Editing a helical minibinder against a Collinsella DUF7674 domain

The binder covers a mostly helical surface of a DUF7674 domain-containing protein from an unclassified Collinsella. A few hydrophobic side chains lie exposed there, surrounded by acidic residues and bordered by a loop rich in glycine and aspartate.

Target sequence: MTEHELNAILMDAFPELKEELTLYMEEDGDGMDTGCFLTHEDVLHPFIDQAFKDEDQQILKRVGAYVERLLNLNDEYAENVAIVGIVEWIALDRPPLASLIPFGPKAQAAISEYRAEGNAQ

Starting binder: MNRYPNYLADMERRLLKVQAEAAYIFTHADEGDVELKAKVLRKLRKALDMYLTARRKYEAAEAKARRQ

A model of the two together, with the target as the first chain:
């Protein structure tokens, strides 16, 4: 799938981010063709951080559902964004979020793999 | 498997774009436009840091794959 298609899925999943994503894509990106690791790292991550600070469980539930939605697309790019762009960041840089976000089975398997790799090294 | 080729590609593309922007600004902006120059240098530093992080992860994953 293309950057355009995946960024559209991001906006659909988080409508409250549409204005911020649009501004980011126009100022720092390539419109809807902006690399999806950039849109997720620079816009979605701060939104998740704020939801954690606010103890907003509804947003955290939606994050877990969003990750499983991407993983269920059976697309390498969407899978990479879900795993590297979200799950890895949470597992390595935001460990408290790993238990607060209700991740589905595919994401939990990835988190377990990151923990096993860390323990082995 | 290496999970990082797309991640590295995104960060490299961003870095090249910001490098071109910085080169243009430093060639064409008025000498007194200090804030514009400072802003693009901050963007370049961020893009470089993100690229180097992505490259490190990519190379570590490649090295791990070769050991298996």
């Amino acid at each position: 799938m293309t950057e355009h298609e995946l960024n559209a899925i991001l906006m659909d999943a988080f409508p409250e981010l549409k204005e911020e994503l649009t501004l980011y894509m126009e100022e720092d990106g390539d419109g809807m063709d902006t690399g999806c690791f950039l849109t997720h790292e620079d816009v979605l991550h701060p939104f998740i951080d704020q939801a954690f600070k606010d103890e907003d469980q509804q947003i955290l539930k939606r994050v877990g559902a969003y990750v499983e939605r991407l993983l269920n697309l059976n697309d390498e790019y969407a899978e990479n964004v879900a795993i590297v762009g979200i799950v890895e960041w949470i597992a390595l840089d935001r460990p408290p979020l790993a238990s607060l976000i209700p991740f589905g089975p595919k994401a939990q398997a990835a988190i377990s793999e990151y923990r096993a790799e860390g323990n082995a090294q | 498997m290496n999970r990082y080729p797309n991640y590295l590609a995104d960060m490299e593309r961003r870095l090249l774009k910001v490098q071109a922007e910085a080169a243009y600004i430093f060639t064409h902006a008025d000498e007194g436009d200090v804030e514009l120059k400072a802003k693009v240098l901050r963007k370049l530093r961020k893009a470089l840091d993100m690229y180097l992080t992505a490259r490190r992860k990519y190379e570590a994953a490649e090295a791990k794959a070769r050991r298996q």

The binder has 68 residues. Its first helix lies across the target's Phe37, Leu38 and Val84, while its second offers lysines to the surrounding carboxylates. All structures here are computer models, and the binding effects are predicted from them rather than measured. Each mutant is built on and compared with the parent sequence, meaning the best design so far. Edits always refer to binder positions.

1. The edit p.Arg45Glu reverses a charge on helix 2, where the arginine has no lasting contact with the target. The prediction is essentially level, and the parent sequence stays. Glu45 finds no steady partner either, which probably explains why the charge matters so little.

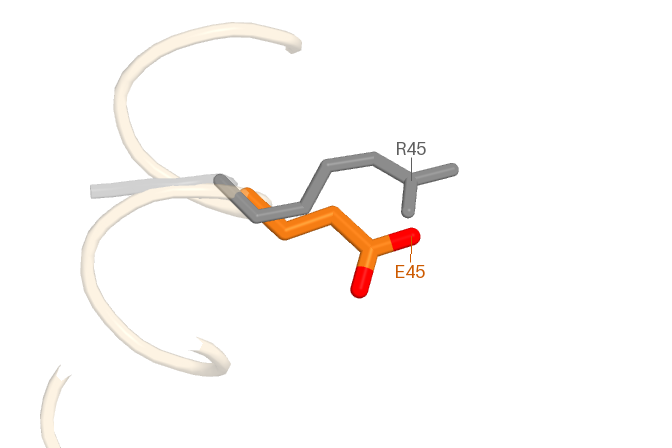
The p.Arg45Glu site, with no target residue near enough to draw; close-ups show old side chains in gray, new ones in orange and target residues in blue. Only one of the repeated predictions is pictured each time, with dashes for its possible hydrogen bonds; the description keeps to bonds found in a majority of the models.

2. This mutant combines p.Arg3Ile and p.Tyr4His. Arg3, in the binder's N-terminal loop, rests on target Val84 and forms a salt bridge with Glu113. Tyr4, on helix 1, lies against Val84 and Glu88 and hydrogen-bonds to the latter. The mutant comes out far behind in the prediction. The binder shifts: Ile3 only grazes Asn80 and Val84, and His4 moves over to Glu76, Tyr77 and Asn80. Binder Lys17 and Lys43 also lose their salt bridges. The old pair may hold the binder in register, but the two effects cannot be separated.

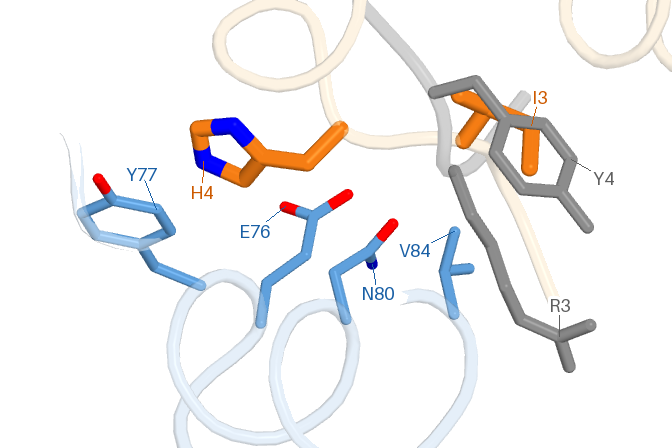
The edits p.Arg3Ile and p.Tyr4His near target Glu76, Tyr77, Asn80 and Val84, with the old binder laid onto the new pose.

3. Next is p.Arg13Tyr, on helix 1, where the arginine just brushes target Asp30, Asp33, Thr34 and Gly35. The modelled interaction gets stronger, and Tyr13 enters the parent sequence. The tyrosine sits against target Gly29 and Leu38 and hydrogen-bonds to the Gly29 backbone. A rigid ring with a polar tip probably fits this loop edge better than a flexible arginine, though contacts also shift at binder Arg3, Met11 and Lys17.

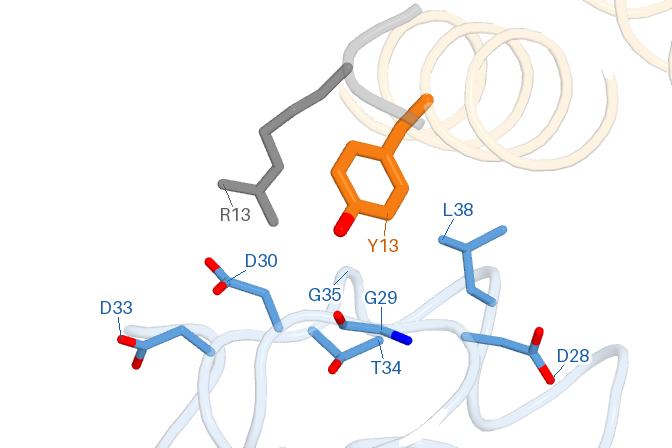
The edit p.Arg13Tyr beside target Asp28, Gly29, Asp30, Asp33, Thr34, Gly35 and Leu38.

4. Both p.Asn6Ala and p.Asp10Glu fall on helix 1. Asn6 touches target Phe37 and Tyr77. Asp10 lies against Gly35, Phe37 and Leu38 and hydrogen-bonds to the backbone of Cys36 and Phe37. This mutant comes out ahead in the prediction, so both edits are carried forward. Ala6 makes only faint contact, while Glu10 keeps the old bonds and adds others to the Leu38 backbone and Tyr77. Binder Tyr7 also gains a hydrogen bond to target Glu41. Backbone NH groups at the start of a helix suit a carboxylate, and glutamate may reach them better, but neither edit is tested alone.

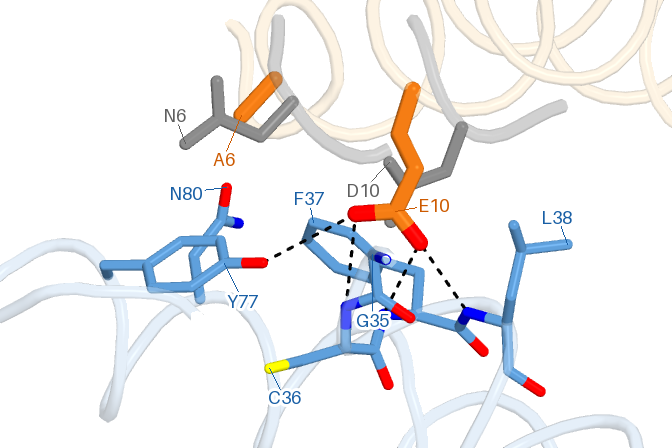
The edits p.Asn6Ala and p.Asp10Glu with target Gly35 to Leu38, Tyr77 and Asn80.

5. The pair p.Glu10Gln and p.Lys57Glu alters the glutamate bonded to the target's Cys36 to Leu38 backbone, along with a helix 2 lysine paired with target Glu88. By the model, the mutant is less likely to bind and is dropped. Gln10 keeps most contacts but loses the bond to Leu38, and Glu57 has no salt bridge, merely skimming Leu92 and Tyr114. A neutral amide is a poorer acceptor than a carboxylate, and a new acid may be unwelcome near Glu88, so either edit could be responsible.

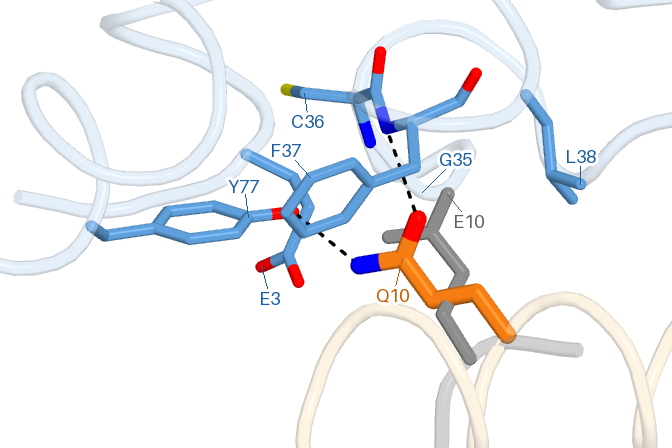
The edit p.Glu10Gln among target Glu3, Gly35 to Leu38 and Tyr77.

6. With p.Glu10Lys, a positive charge replaces the carboxylate bonded to that backbone stretch and to target Tyr77. The modelled interaction gets much weaker, and no reliable binding arrangement emerges. Lysine's ammonium group cannot accept hydrogen bonds, so it is probably a poor match for these NH groups, however acidic the target is overall.

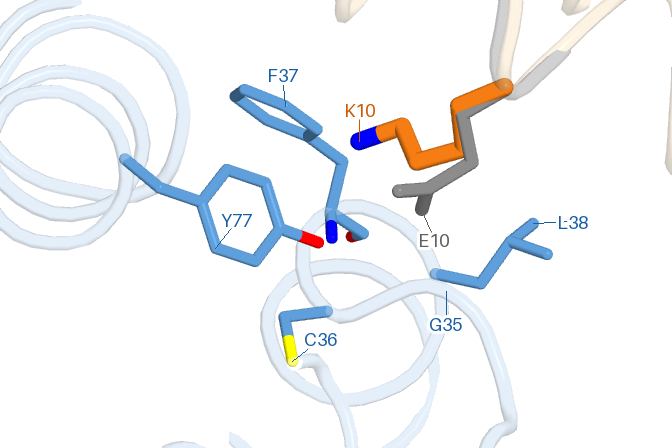
The edit p.Glu10Lys, laid onto the earlier pose, with target Gly35 to Leu38 and Tyr77.

7. The edit p.Tyr4Leu puts an aliphatic side chain in place of the ring that covers target Val84 and bonds to Glu88. In the prediction, this mutant falls far behind, and the model cannot place the binder with confidence. Leucine stays hydrophobic but lacks the flat ring, the reach and the hydroxyl, any of which might matter here.

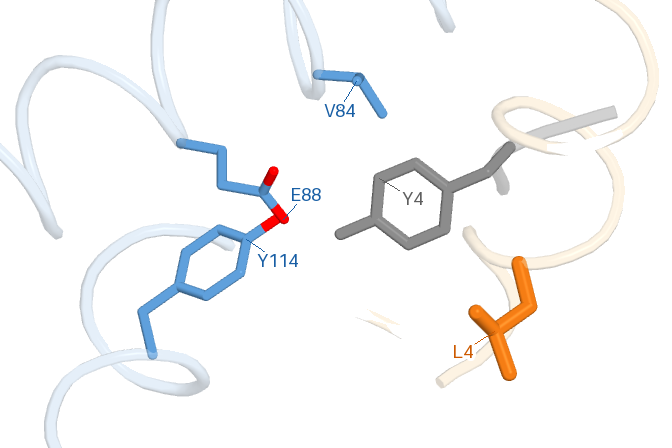
The edit p.Tyr4Leu near target Val84, Glu88 and Tyr114.

8. Here p.Tyr7Phe comes with p.Lys64Tyr. Tyr7, on helix 1, contacts target Phe37 and Val84 and hydrogen-bonds to Glu41, while Lys64, late in helix 2, pairs with Glu117. The mutant is about as likely to bind, by the model, and neither edit is kept. Phe7 retains the hydrophobic contacts without the hydrogen bond, and Tyr64 has no steady partner. Unless opposing effects cancel, both the hydroxyl and that salt bridge seem dispensable.

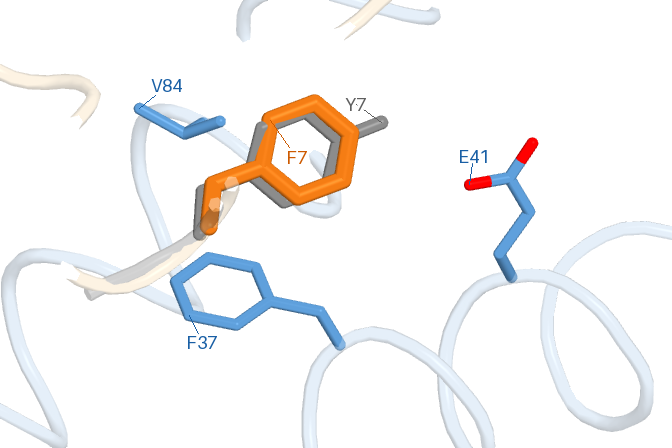
The edit p.Tyr7Phe with target Phe37, Glu41 and Val84.

9. At the same helix 1 position, p.Tyr7Met swaps the ring lying on target Phe37 and Val84 for a flexible chain. The model rates this mutant far less likely to bind and finds no convincing placement. Since phenylalanine appears tolerated, the aromatic ring is probably what counts, offering a broad, rigid face that methionine lacks.

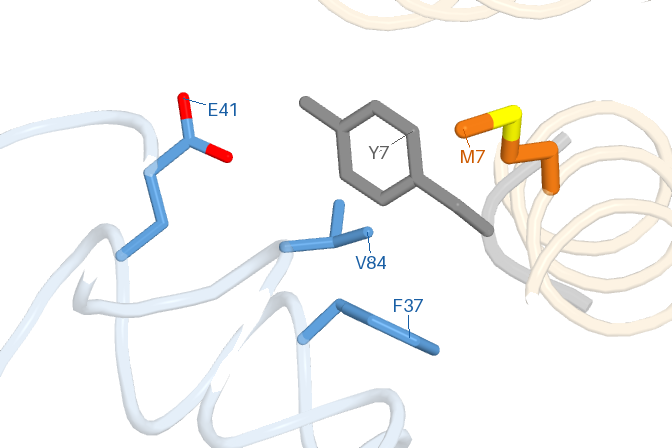
The edit p.Tyr7Met, laid onto the earlier pose, with target Phe37, Glu41 and Val84.

10. This mutant carries p.Tyr4Ile and p.Met50Ala. Tyr4 contacts target Val84 and Glu88, and Met50, on helix 2, leans against Glu41. The modelled interaction weakens sharply, leaving no dependable structure of the complex. Losing the tyrosine could be enough, given the leucine result, but shortening Met50 may contribute.

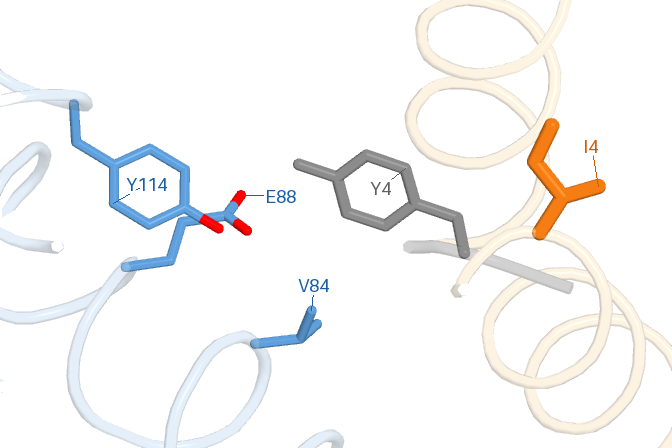
The edit p.Tyr4Ile, laid onto the earlier pose, with target Val84, Glu88 and Tyr114.

11. The edits p.Tyr4Arg and p.Glu10Ala replace the tyrosine bonded to target Glu88 and the glutamate bonded to the Cys36 to Leu38 backbone. The prediction puts the mutant far behind, with its position on the target unresolved. Arginine could in principle pair with Glu88, but any such benefit evidently fails to offset removing the ring and the carboxylate together.

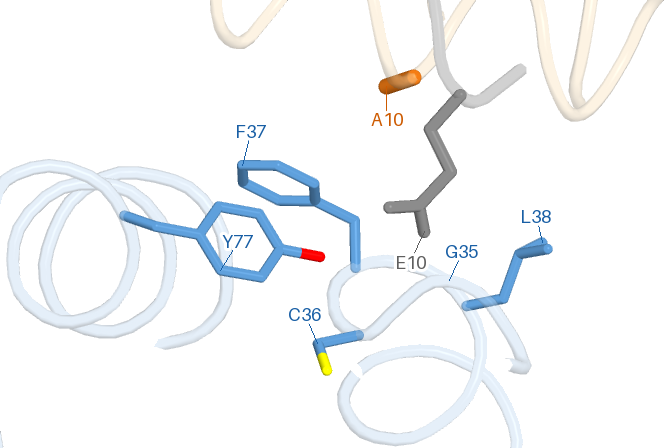
The edit p.Glu10Ala, laid onto the earlier pose, with target Gly35 to Leu38 and Tyr77.

12. With p.Met50Leu, a branched side chain replaces the methionine resting on target Glu41. The modelled interaction gets weaker, so methionine stays. Leu50 scarcely reaches Glu41, which suggests that the gap calls for methionine's length and flexibility as well as its hydrophobicity.

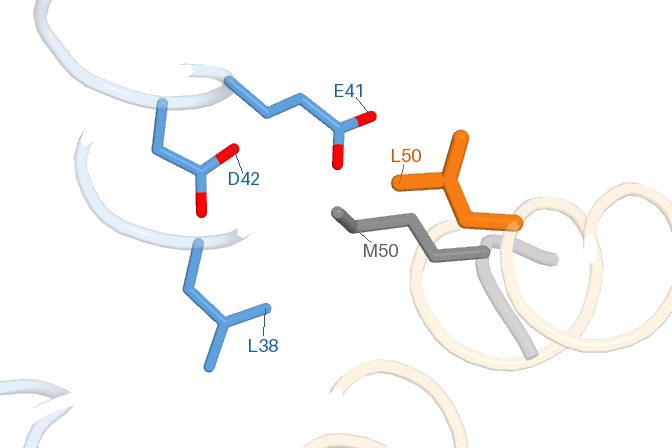
The edit p.Met50Leu facing target Leu38, Glu41 and Asp42.

13. The edit p.Arg14Asn shortens a helix 1 residue that forms a salt bridge with target Asp28 and touches Leu38. The modelled interaction is about unchanged, and the parent sequence stands. Asn14 still meets Leu38, but the salt bridge goes, as does the bond from binder Glu10 to target Tyr77. Binder Lys17 also pairs with Asp28 in the parent sequence, which may make the arginine's charge redundant.

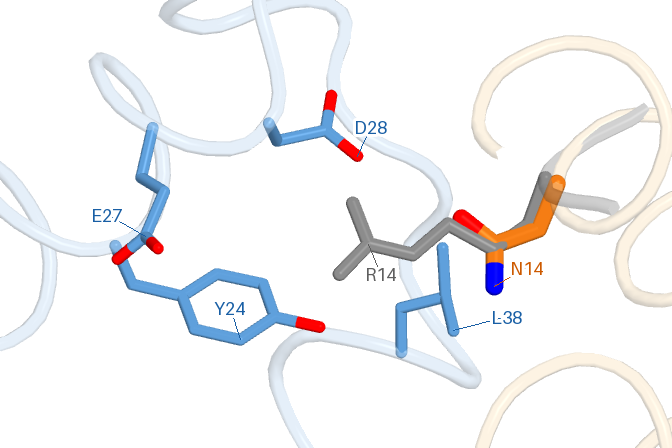
The edit p.Arg14Asn near target Tyr24, Glu27, Asp28 and Leu38.

14. The edit p.Lys64Arg keeps the positive charge on the residue paired with target Glu117. The mutant comes out roughly even in the prediction and is not adopted. Arg64 makes no persistent contact, so this peripheral salt bridge probably adds little, in agreement with the tyrosine tried here.

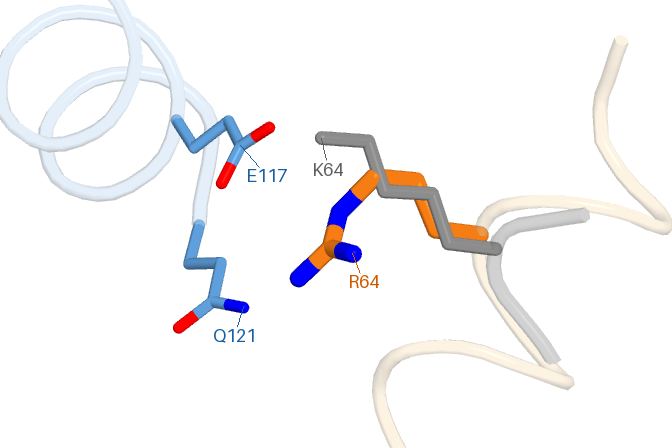
The edit p.Lys64Arg beside target Glu117 and Gln121.

15. This mutant joins p.Arg3Tyr with p.Glu10Gly. In the parent sequence, Arg3 lies on target Ile83, pairs with Glu113 and hydrogen-bonds to Tyr114 and, through a backbone bond, Asn80. Glu10 holds the Cys36 to Leu38 backbone. Binding becomes much less likely, by the model, which settles on no trustworthy arrangement. Glycine removes the carboxylate and may loosen helix 1, so the cost of losing Arg3 itself remains unclear.

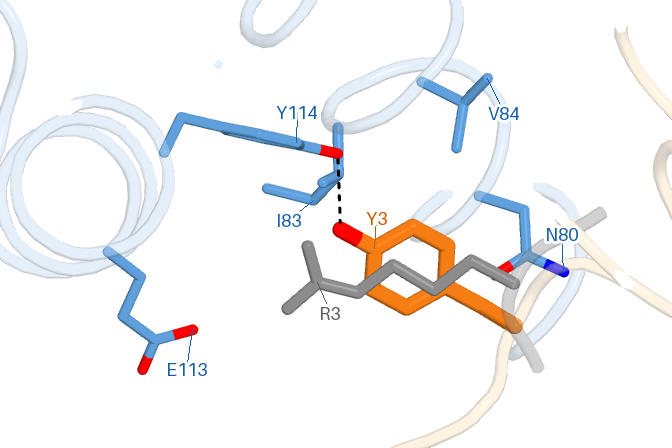
The edit p.Arg3Tyr with target Asn80, Ile83, Val84, Glu113 and Tyr114.

16. The edits p.Glu10Trp and p.Lys43Val replace the backbone-binding glutamate and a helix 2 lysine that engages target Glu27 through both charge and a backbone hydrogen bond. The mutant lands far behind in the prediction, without a credible bound structure. Tryptophan is bulky and cannot mimic a carboxylate, while valine cannot form a salt bridge. Both losses may play a part.

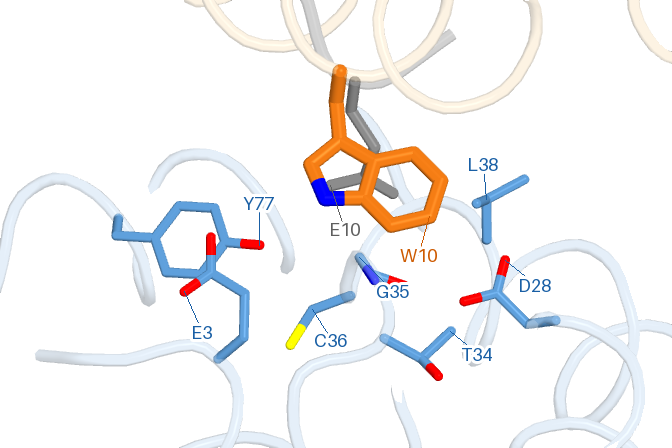
The edit p.Glu10Trp, laid onto the earlier pose, among target Glu3, Asp28, Thr34, Gly35, Cys36, Leu38 and Tyr77.

17. The edit p.Met50Ile puts a beta-branched residue where methionine meets target Glu41. This mutant is less likely to bind, by the model, and is set aside. Ile50 hardly contacts Glu41, and binder Tyr7 loses its hydrogen bond to that residue. As with leucine, insufficient reach is the likely reason.

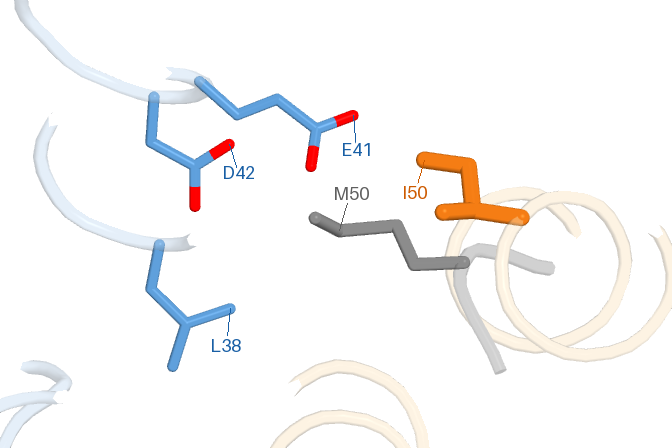
The edit p.Met50Ile facing target Leu38, Glu41 and Asp42.

The best design overall is mutant 4, carrying p.Asn6Ala, p.Asp10Glu and p.Arg13Tyr. It comes out far ahead of the starting binder in the prediction, and its interface is modelled with confidence.

Final binder: MNRYPAYLAEMEYRLLKVQAEAAYIFTHADEGDVELKAKVLRKLRKALDMYLTARRKYEAAEAKARRQ

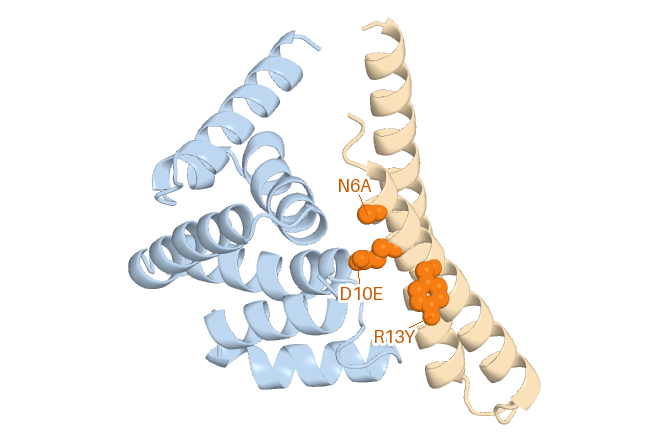
The whole final complex, with the target in pale blue, the binder in pale orange and side chains that differ from the start as orange spheres.

For this target, the predictions favor an interface carried mainly by helix 1. Binder position 4 wants tyrosine over target Val84 and Glu88, and position 7 wants an aromatic ring against Phe37 and Val84, apparently with or without a hydroxyl. Position 10 favors a carboxylate facing the Cys36 to Leu38 backbone, with glutamate in the best design, and position 13 favors tyrosine beside Gly29 and Leu38. On helix 2, position 50 prefers a long, unbranched methionine that reaches Glu41.

Binder Arg3, Lys43 and Lys57 complement the target's acidic rim and are reasonable to keep, although none is tested alone. Positions 14, 45 and 64 look more forgiving. The predictions argue against aliphatic replacements for the rings at 4 and 7, branched residues at 50, and giving up the carboxylate at 10, particularly for a positive charge.